# Designing an antibody Fv against an ester cyclase

This site on an ester cyclase from Pseudomonadota mixes charged side chains, exposed backbone and small nonpolar patches. A binder has to cover them while compensating for the water it strips from the polar groups. All structures and binding changes here are computed, not measured.

Target sequence: MSPNLADLYSDYIACLNAQDWENLGHFVHPDVVHNAKPLGLHGYRSMLEADYRAIPDLRFAIEFLVIDPPKLAARLAFNCTPVGEFLGLAVNGTRISFAENVFYAFEDGRIREVWSVIDKVAIEAQLRSA

Starting Fv: VH: QVQLVQSGAEVKKPGASVKVSCKASGYTFRSYYMNWMRQAPGQGLEWMGWINPPNGIPTYADKFQGRVTFTLDTSISTAYMELSRLRSDDTAVYYCARDYEIVELFTYIIDIWGQGTLVTVSS VL: DVVMTQSPLSLPVTLGQPASISCRSSQSLLLANGLNYLHWYLQKPGQSPQLLIYLASNRASGVPDRFSGSGSGTDFTLKISRVEAEDVGVYYCMQDIKLPNTFGQGTKLEIK

Modelled complex:
């Protein structure tokens, strides 16, 4: 029997936090589309690797999930220190706390499409008050 | 049980390089970031940077740019710090220290330090 | 860089009496998540530093409850309700809200 989406998603997040790119394909479909861009598995991995280069202390934390299979929505929490630019903002080693709200569509137990929005306005506000 | 054991004291001439090792035990090495600090004799603590074990990507404090290199050998749970073009004011005790995750707070803190490695730079 | 300023730098204390150490930062250490990124370390004579208080007010594992931390934003205090001989050493505050991480100058606690 397939595990439920909550367990699959938790394992996916653990995979991201371990930077276990060799096993990313267990969770992400070969033809994955991210924000209307057909990245495929290799492009998806490259995006994640670039994220870790920009944010060495990156960690994905699940704040909560809303699940309606084959769809899942997550609110992800971040507490991290981008070393240079992030989302076109000069963060330059300032710790920031922000959310990502993301919707997923699964196919055959793997992430097939991703719609992601990062709360850039909250980041901008933190940089102004620093 | 958690332990960071550093290599022994070093004496170096100005202009030389030094490489300090930090061997971890009692925890999953790749799961936690490794920091490097130093403390000149009779002085306070200074953060030099950190390195991310899964990908080996370091972040250096600007003061040490171009002179310090952090590396890892994950197969033996060991972190390395190399400081080049040594000056007399690089005389210090050098420490490695891990970042420990406080899961319920979604953050890391520096909790466990190595015993320190004295590096003396003299003519 | 964020400048961390401790006072006093030297703190002679009679055994059994309270002690208080101040740490001030040149910018707020309060993050939008409501947490203050200020930590306290104790370096006992001849030893490496050890974590004492994290995120301003949380005692690290094994730290006696006579130690407490308080404060927010730019002003922080470490208190020892009754100083014991084993508390001798140098106390450092440290911030990790902005790279590079920076430490205060240290407060040397001694028994009178």
């Amino acid at each position: 029997m397939s595990p439920n989406l909550a367990d699959l998603y938790s394992d996916y997040i653990a995979c991201l936090n371990a930077q276990d790119w060799e096993n990313l394909g267990h969770f992400v479909h070969p033809d994955v589309v991210h924000n209307a861009k057909p990245l495929g598995l290799h492009g998806y991995r490259s995006m994640l690797e670039a994220d870790y280069r920009a944010i060495p202390d990156l960690r994905f934390a699940i704040e909560f999930l809303v699940i309606d299979p084959p769809k899942l929505a997550a609110r992800l929490a971040f507490n991290c220190t981008p070393v240079g630019e992030f989302l076109g903002l000069a963060v330059n080693g300032t710790r920031i706390s922000f959310a990502e709200n993301v919707f997923y569509a699964f196919e055959d137990g793997r992430i097939r499409e991703v719609w992601s929005v990062i709360d850039k306005v909250a980041i901008e506000a933190q940089l102004r008050s620093a | 049980q958690v332990q960071l054991v550093q290599s022994g004291a070093e004496v170096k001439k100005p202009g030389a390089s030094v490489k300090v090792s930090c061997k971890a035990s009692g925890y999953t090495f790749r799961s936690y970031y490794m920091n490097w600090m130093r403390q000149a004799p009779g002085q306070g603590l200074e953060w030099m940077g950190w390195i991310n074990p899964p990908n080996g990507i370091p972040t250096y404090a600007d003061k040490f740019q171009g002179r310090v290199t952090f590396t890892l050998d994950t197969s033996i749970s060991t972190a390395y710090m190399e400081l080049s073009r040594l000056r007399s004011d690089d005389t210090a005790v050098y420490y490695c220290a891990r970042d420990y995750e406080i899961v319920e707070l979604f953050t890391y803190i520096i909790d466990i330090w190595g015993q320190g490695t004295l590096v003396t730079v003299s003519s | 860089d964020v400048v961390m300023t401790q006072s006093p730098l030297s703190l002679p204390v009679t055994l059994g009496q309270p002690a208080s150490i101040s740490c001030r930062s040149s910018q707020s250490l309060l993050l939008a998540n409501g947490l203050n990124y200020l930590h306290w370390y104790l370096q006992k004579p001849g030893q490496s530093p050890q974590l004492l208080i994290y995120l301003a007010s949380n005692r690290a594992s094994g730290v006696p409850d006579r130690f407490s931390g308080s404060g927010s934003g730019t002003d922080f205090t470490l208190k020892i309700s009754r100083v014991e001989a084993e508390d001798v050493g140098v106390y450092y505050c440290m911030q990790d809200i902005k790279l590079p991480n920076t430490f205060g100058q240290g407060t040397k606690l001694e028994i009178k």

Binder residues carry HC or LC, for heavy or light chain, and unprefixed residues belong to the target. Numbering is sequential along each chain. Each mutant is built on and compared with the reference, the best design so far.

## Light-chain loops at Q126 and R95

LC A32V gives a predicted decline in affinity from the reference. The CDR-L1 alanine rests against target Q126. Valine adds bulk, but the mutant cannot be placed reliably on the target, so the cause is unclear.

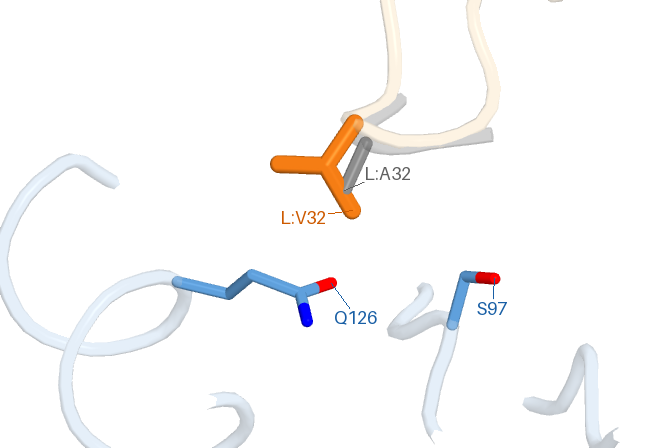
LC A32V near target S97 and Q126, with the old side chain gray, the new one orange and target residues blue. Each close-up shows one of several predicted models, with close polar atoms joined by dashes; the text goes by what most predictions agree on, which may be fewer bonds.

With LC I97V, predicted binding goes down sharply. The CDR-L3 isoleucine shares a backbone-to-backbone hydrogen bond with target R95. Valine could in principle do the same, and without a trustworthy pose the contacts do not explain the loss.

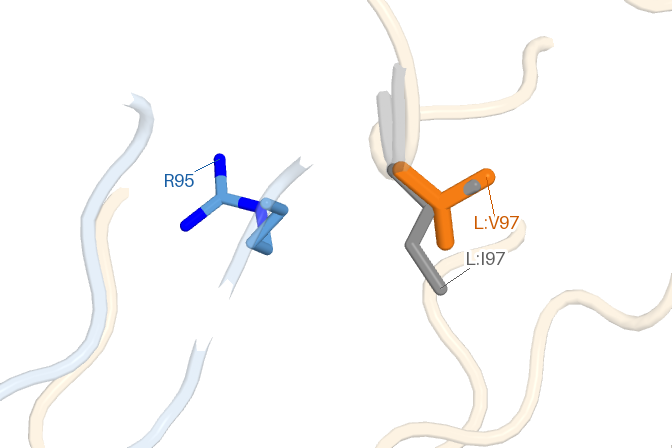
LC I97V beside target R95.

## Around P56 and N79

HC Y33M greatly improves predicted affinity and becomes the reference. The CDR-H1 tyrosine lies against target P56 and D57 and hydrogen-bonds to the P56 backbone. Methionine retains only the P56 packing, while HC N52 gains a hydrogen bond to target Q19. A flexible nonpolar side chain may fit the proline ring better and let neighboring residues settle.

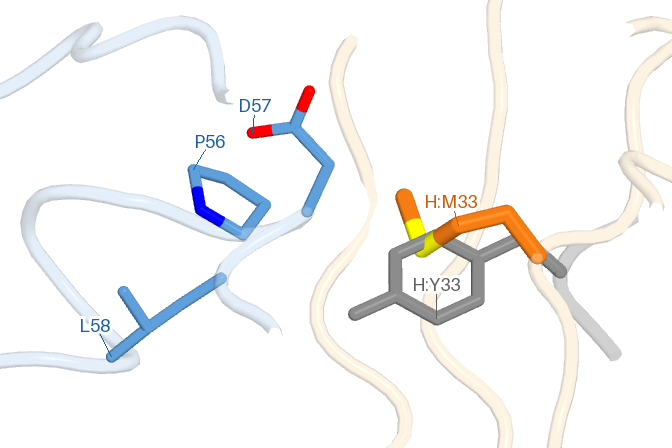
HC Y33M with target P56, D57 and L58.

Swapped into the reference together, HC T59V, HC T107P and HC Y108E severely impair modelled binding. Two marginal positions gain contacts: valine packs against target P56 and V83, and glutamate forms a salt bridge with R59. However, proline removes the threonine's hydrogen bond to N79, and HC F106 loses its A77 packing and its backbone bond to N79. Disturbing this stretch of CDR-H3 plausibly outweighs the gains, though no substitution is isolated.

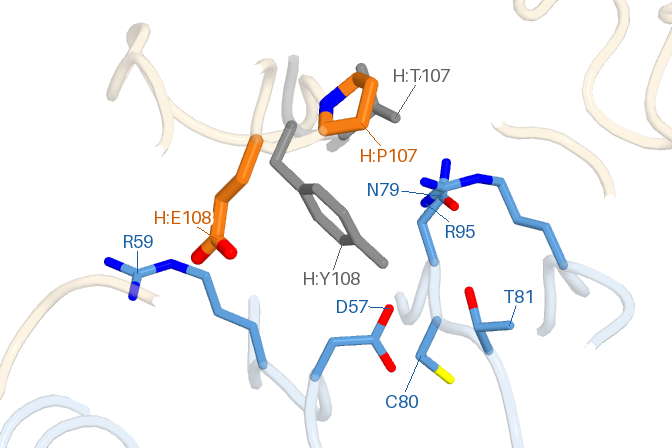
HC Y108E and HC T107P near target D57, R59, N79 and R95.

After HC M33D, the binder is expected to lose affinity. Methionine's packing against target P56 gives way to a glancing contact with D57. Aspartate probably offers the proline too little nonpolar surface, and it brings like charges together.

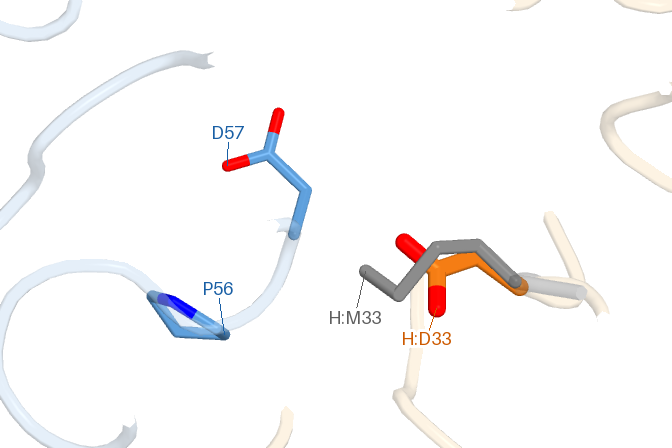
HC M33D beside target P56 and D57.

HC T107N shows no real departure from the reference in predicted affinity. Both side chains hydrogen-bond to target N79, suggesting that either small polar residue serves. Threonine stays.

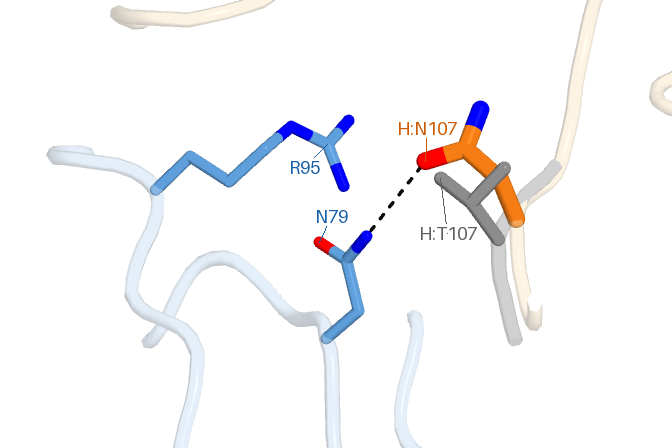
HC T107N with target N79 and R95.

With HC Y108M, computed binding stays about level. Tyrosine only grazes target D57 and R95, and methionine only grazes R59 and R95, so little seems to be at stake. Tyrosine is kept.

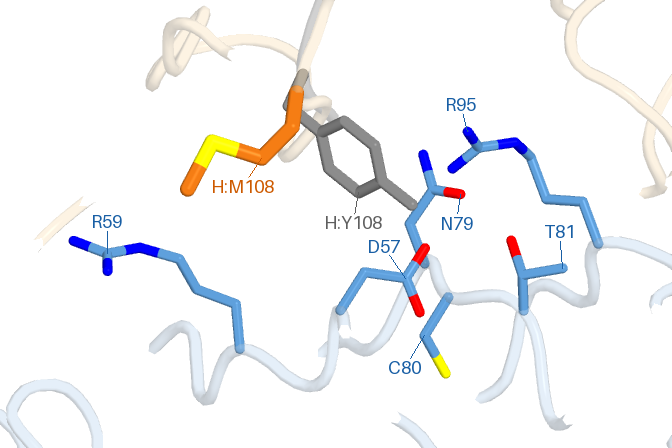
HC Y108M among target D57, R59, N79 and R95.

Combining HC N55H, LC L31W and LC Y37D greatly weakens predicted affinity. In the reference, HC N55 hydrogen-bonds to target Q19, LC L31 lies along R95, I96 and S97, and LC Y37 bonds to N79 while leaning on R95. The mutant has no dependable pose, so the damage cannot be assigned.

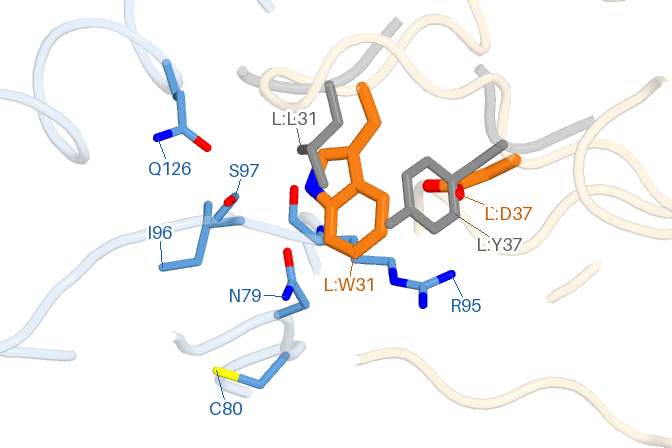
LC L31W and LC Y37D near target N79, R95, I96 and S97.

## The A77 strand and the G93 loop

Introduced into the reference, HC F106N boosts predicted binding and is carried forward. Phenylalanine packs against target A61 and A77. Asparagine keeps the A61 contact and the backbone bond to N79, and adds hydrogen bonds to R59 and the A77 backbone. Elsewhere, LC I97 gains packing against R95 and LC K98 bonds to the N92 backbone. Despite the alanines, this patch appears to reward an amide that can satisfy nearby polar groups.

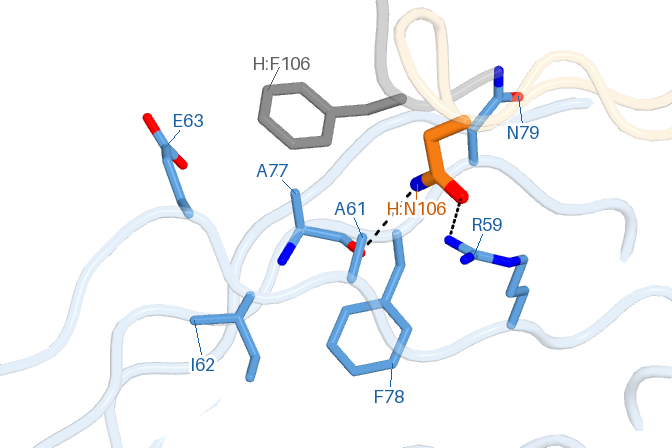
HC F106N with target R59, A61, A77 and N79.

After HC E101Q, HC N106Y and LC I97D, the binder shows a predicted loss in affinity. Glutamine gives up the salt bridge and packing with target R59. Tyrosine covers A61 and A77 but makes none of the asparagine's hydrogen bonds. Aspartate holds the backbone bond to R95 without the isoleucine's packing. Any of these losses could contribute.

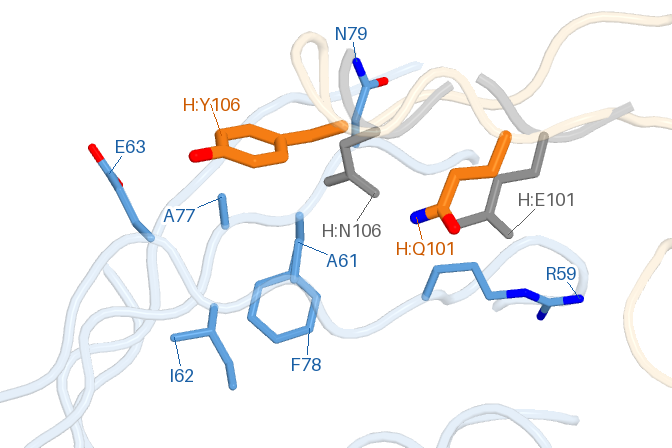
HC N106Y and HC E101Q near target R59, A61, A77 and N79.

LC I97Q roughly matches the reference in computed affinity and is not adopted. Packing against target R95 disappears while the backbone bond persists, so that packing seems dispensable here. Valine's large penalty in the starting design remains unexplained.

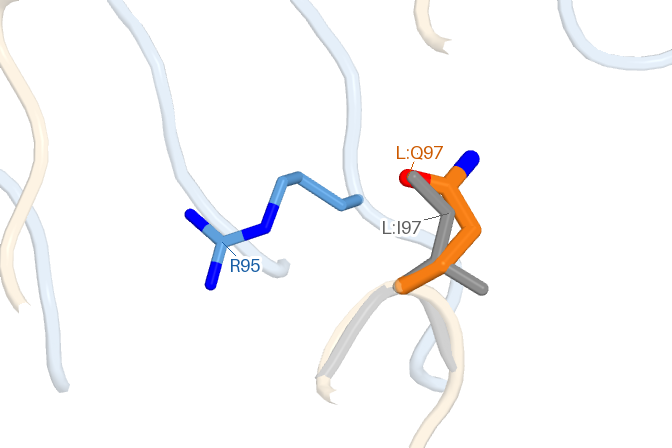
LC I97Q beside target R95.

With HC W50R, LC N33Y and LC L99S, predicted binding goes down. Tryptophan covers target P56 and D57, whereas arginine finds no lasting contact, and HC M33 shifts from P56 to D57. Serine preserves the leucine's contacts with G93 but not T81. Tyrosine packs against S97, which asparagine only brushes, but this apparently cannot offset the packing lost elsewhere.

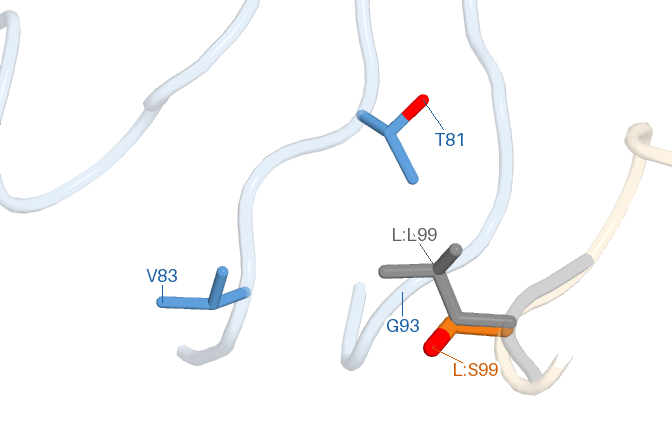
LC L99S with target T81, V83 and G93.

## CDR-L1 and the patch at A18 and Q19

Together, HC N52D, LC L31G and LC Y37K weaken modelled affinity by a wide margin. HC N52 hydrogen-bonds to target Q19 and the P56 backbone, and aspartate lacks its donor group. Glycine removes the side chain lying along R95 to S97, and lysine replaces a partner of N79 with a positive charge near R95. These explanations are tentative because the mutant's placement is uncertain.

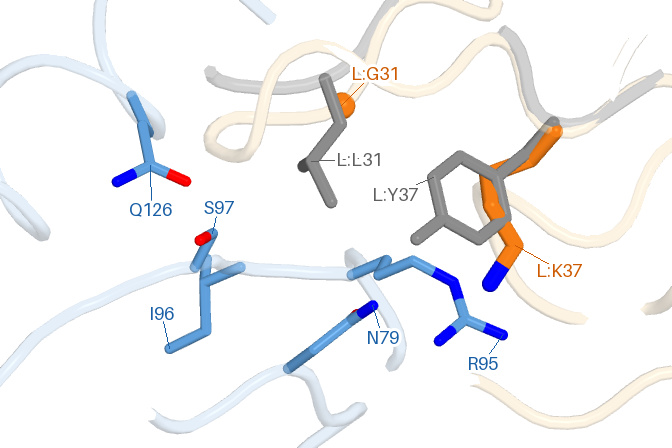
LC L31G and LC Y37K, overlaid on the reference pose, near target N79, R95, I96 and S97.

Swapped into the current reference, LC A32V leaves predicted binding essentially unaltered. Valine rests against target Q126 just as alanine does, and alanine stays. The same substitution is unfavorable in the starting design, so its effect seems to depend on the rest of the interface.

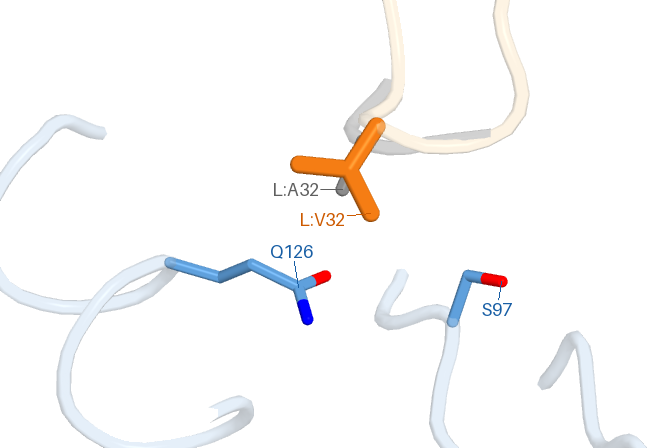
LC A32V with target S97 and Q126.

After HC R30K, HC N106D and LC Y37L, a large loss in affinity is predicted. The original residues hydrogen-bond to the target's A18 backbone and around R59, A77 and N79. The mutant sits differently, with lysine pairing with target E85, aspartate skimming N35 and V117, and leucine touching A36. Losing the polar network near N79 may undermine the original pose.

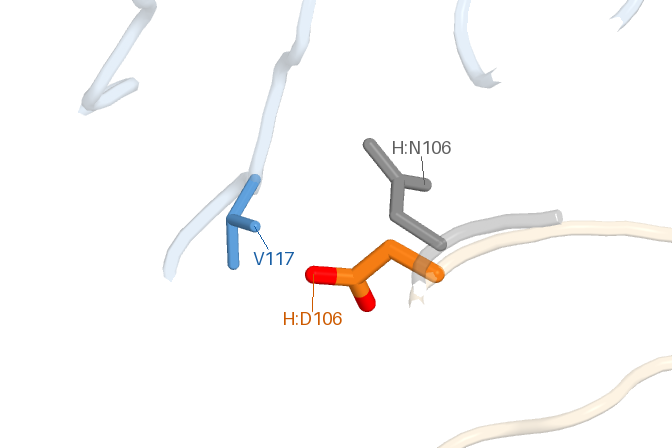
HC N106D near target V117, with the reference binder overlaid on the mutant's pose.

## CDR-H3 at R59

HC I57V, HC E101Y and LC N101D give a predicted improvement over the reference, and all three are carried forward. Valine maintains the isoleucine's packing against target R53. Tyrosine packs against R59 without the glutamate's salt bridge, and LC position 101 has no persistent target contact before or after. HC Y108 moves from R59 to D57, and HC N55 loses its hydrogen bond to Q19. An aromatic ring can pair well with arginine, but the gain cannot be credited to one substitution.

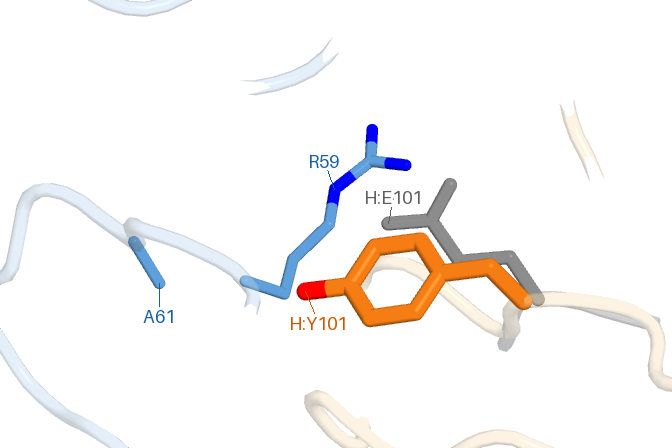
HC E101Y beside target R59 and A61.

With HC Y108E, predicted binding stays about the same. Packing against target D57 is traded for a salt bridge with R59, apparently an even exchange, and tyrosine remains. This hints that the glutamate is not the main problem in the earlier mutant containing HC T107P, although the backgrounds differ.

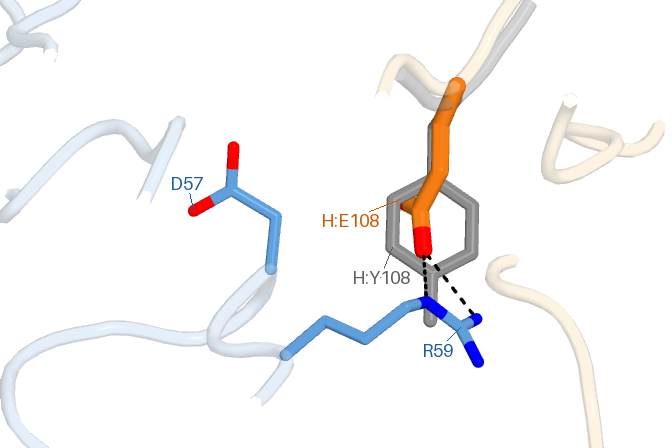
HC Y108E with target D57 and R59.

## The whole interface

The best design carries HC Y33M, HC I57V, HC E101Y, HC F106N and LC N101D, and its predicted binding is far better than that of the starting Fv.

Final Fv: VH: QVQLVQSGAEVKKPGASVKVSCKASGYTFRSYMMNWMRQAPGQGLEWMGWINPPNGVPTYADKFQGRVTFTLDTSISTAYMELSRLRSDDTAVYYCARDYYIVELNTYIIDIWGQGTLVTVSS VL: DVVMTQSPLSLPVTLGQPASISCRSSQSLLLANGLNYLHWYLQKPGQSPQLLIYLASNRASGVPDRFSGSGSGTDFTLKISRVEAEDVGVYYCMQDIKLPDTFGQGTKLEIK

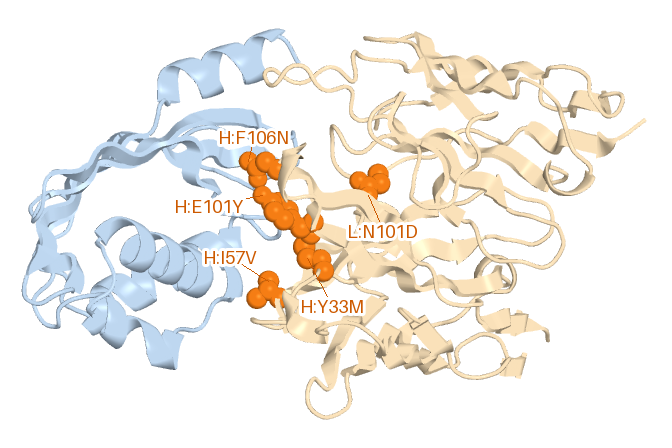
The final complex, with the target pale blue, the binder pale orange and side chains that differ from the start as orange spheres.

The predictions most clearly favor a flexible nonpolar residue at HC 33, against target P56, and a neutral amide at HC 106, bonding to the A77 backbone. The favored designs also surround N79 with hydrogen-bond partners: the HC 106 backbone, a small polar residue at HC 107, and LC Y37.

Evidence from combined substitutions is less direct. It supports keeping HC W50 over P56 and D57, a hydrogen-bond donor at HC 52, and leucines at LC 31 and LC 99, with CDR-L3 bonded to the backbone of G93 and R95. Tyrosine at HC 101 can meet R59 without a salt bridge, and HC 108 accepts varied chemistry.

The predictions argue against aspartate at HC 33, valine at LC 97 (at least in the starting design), and combinations that strip hydrogen bonds from N79 or packing from P56, even when they add contacts elsewhere.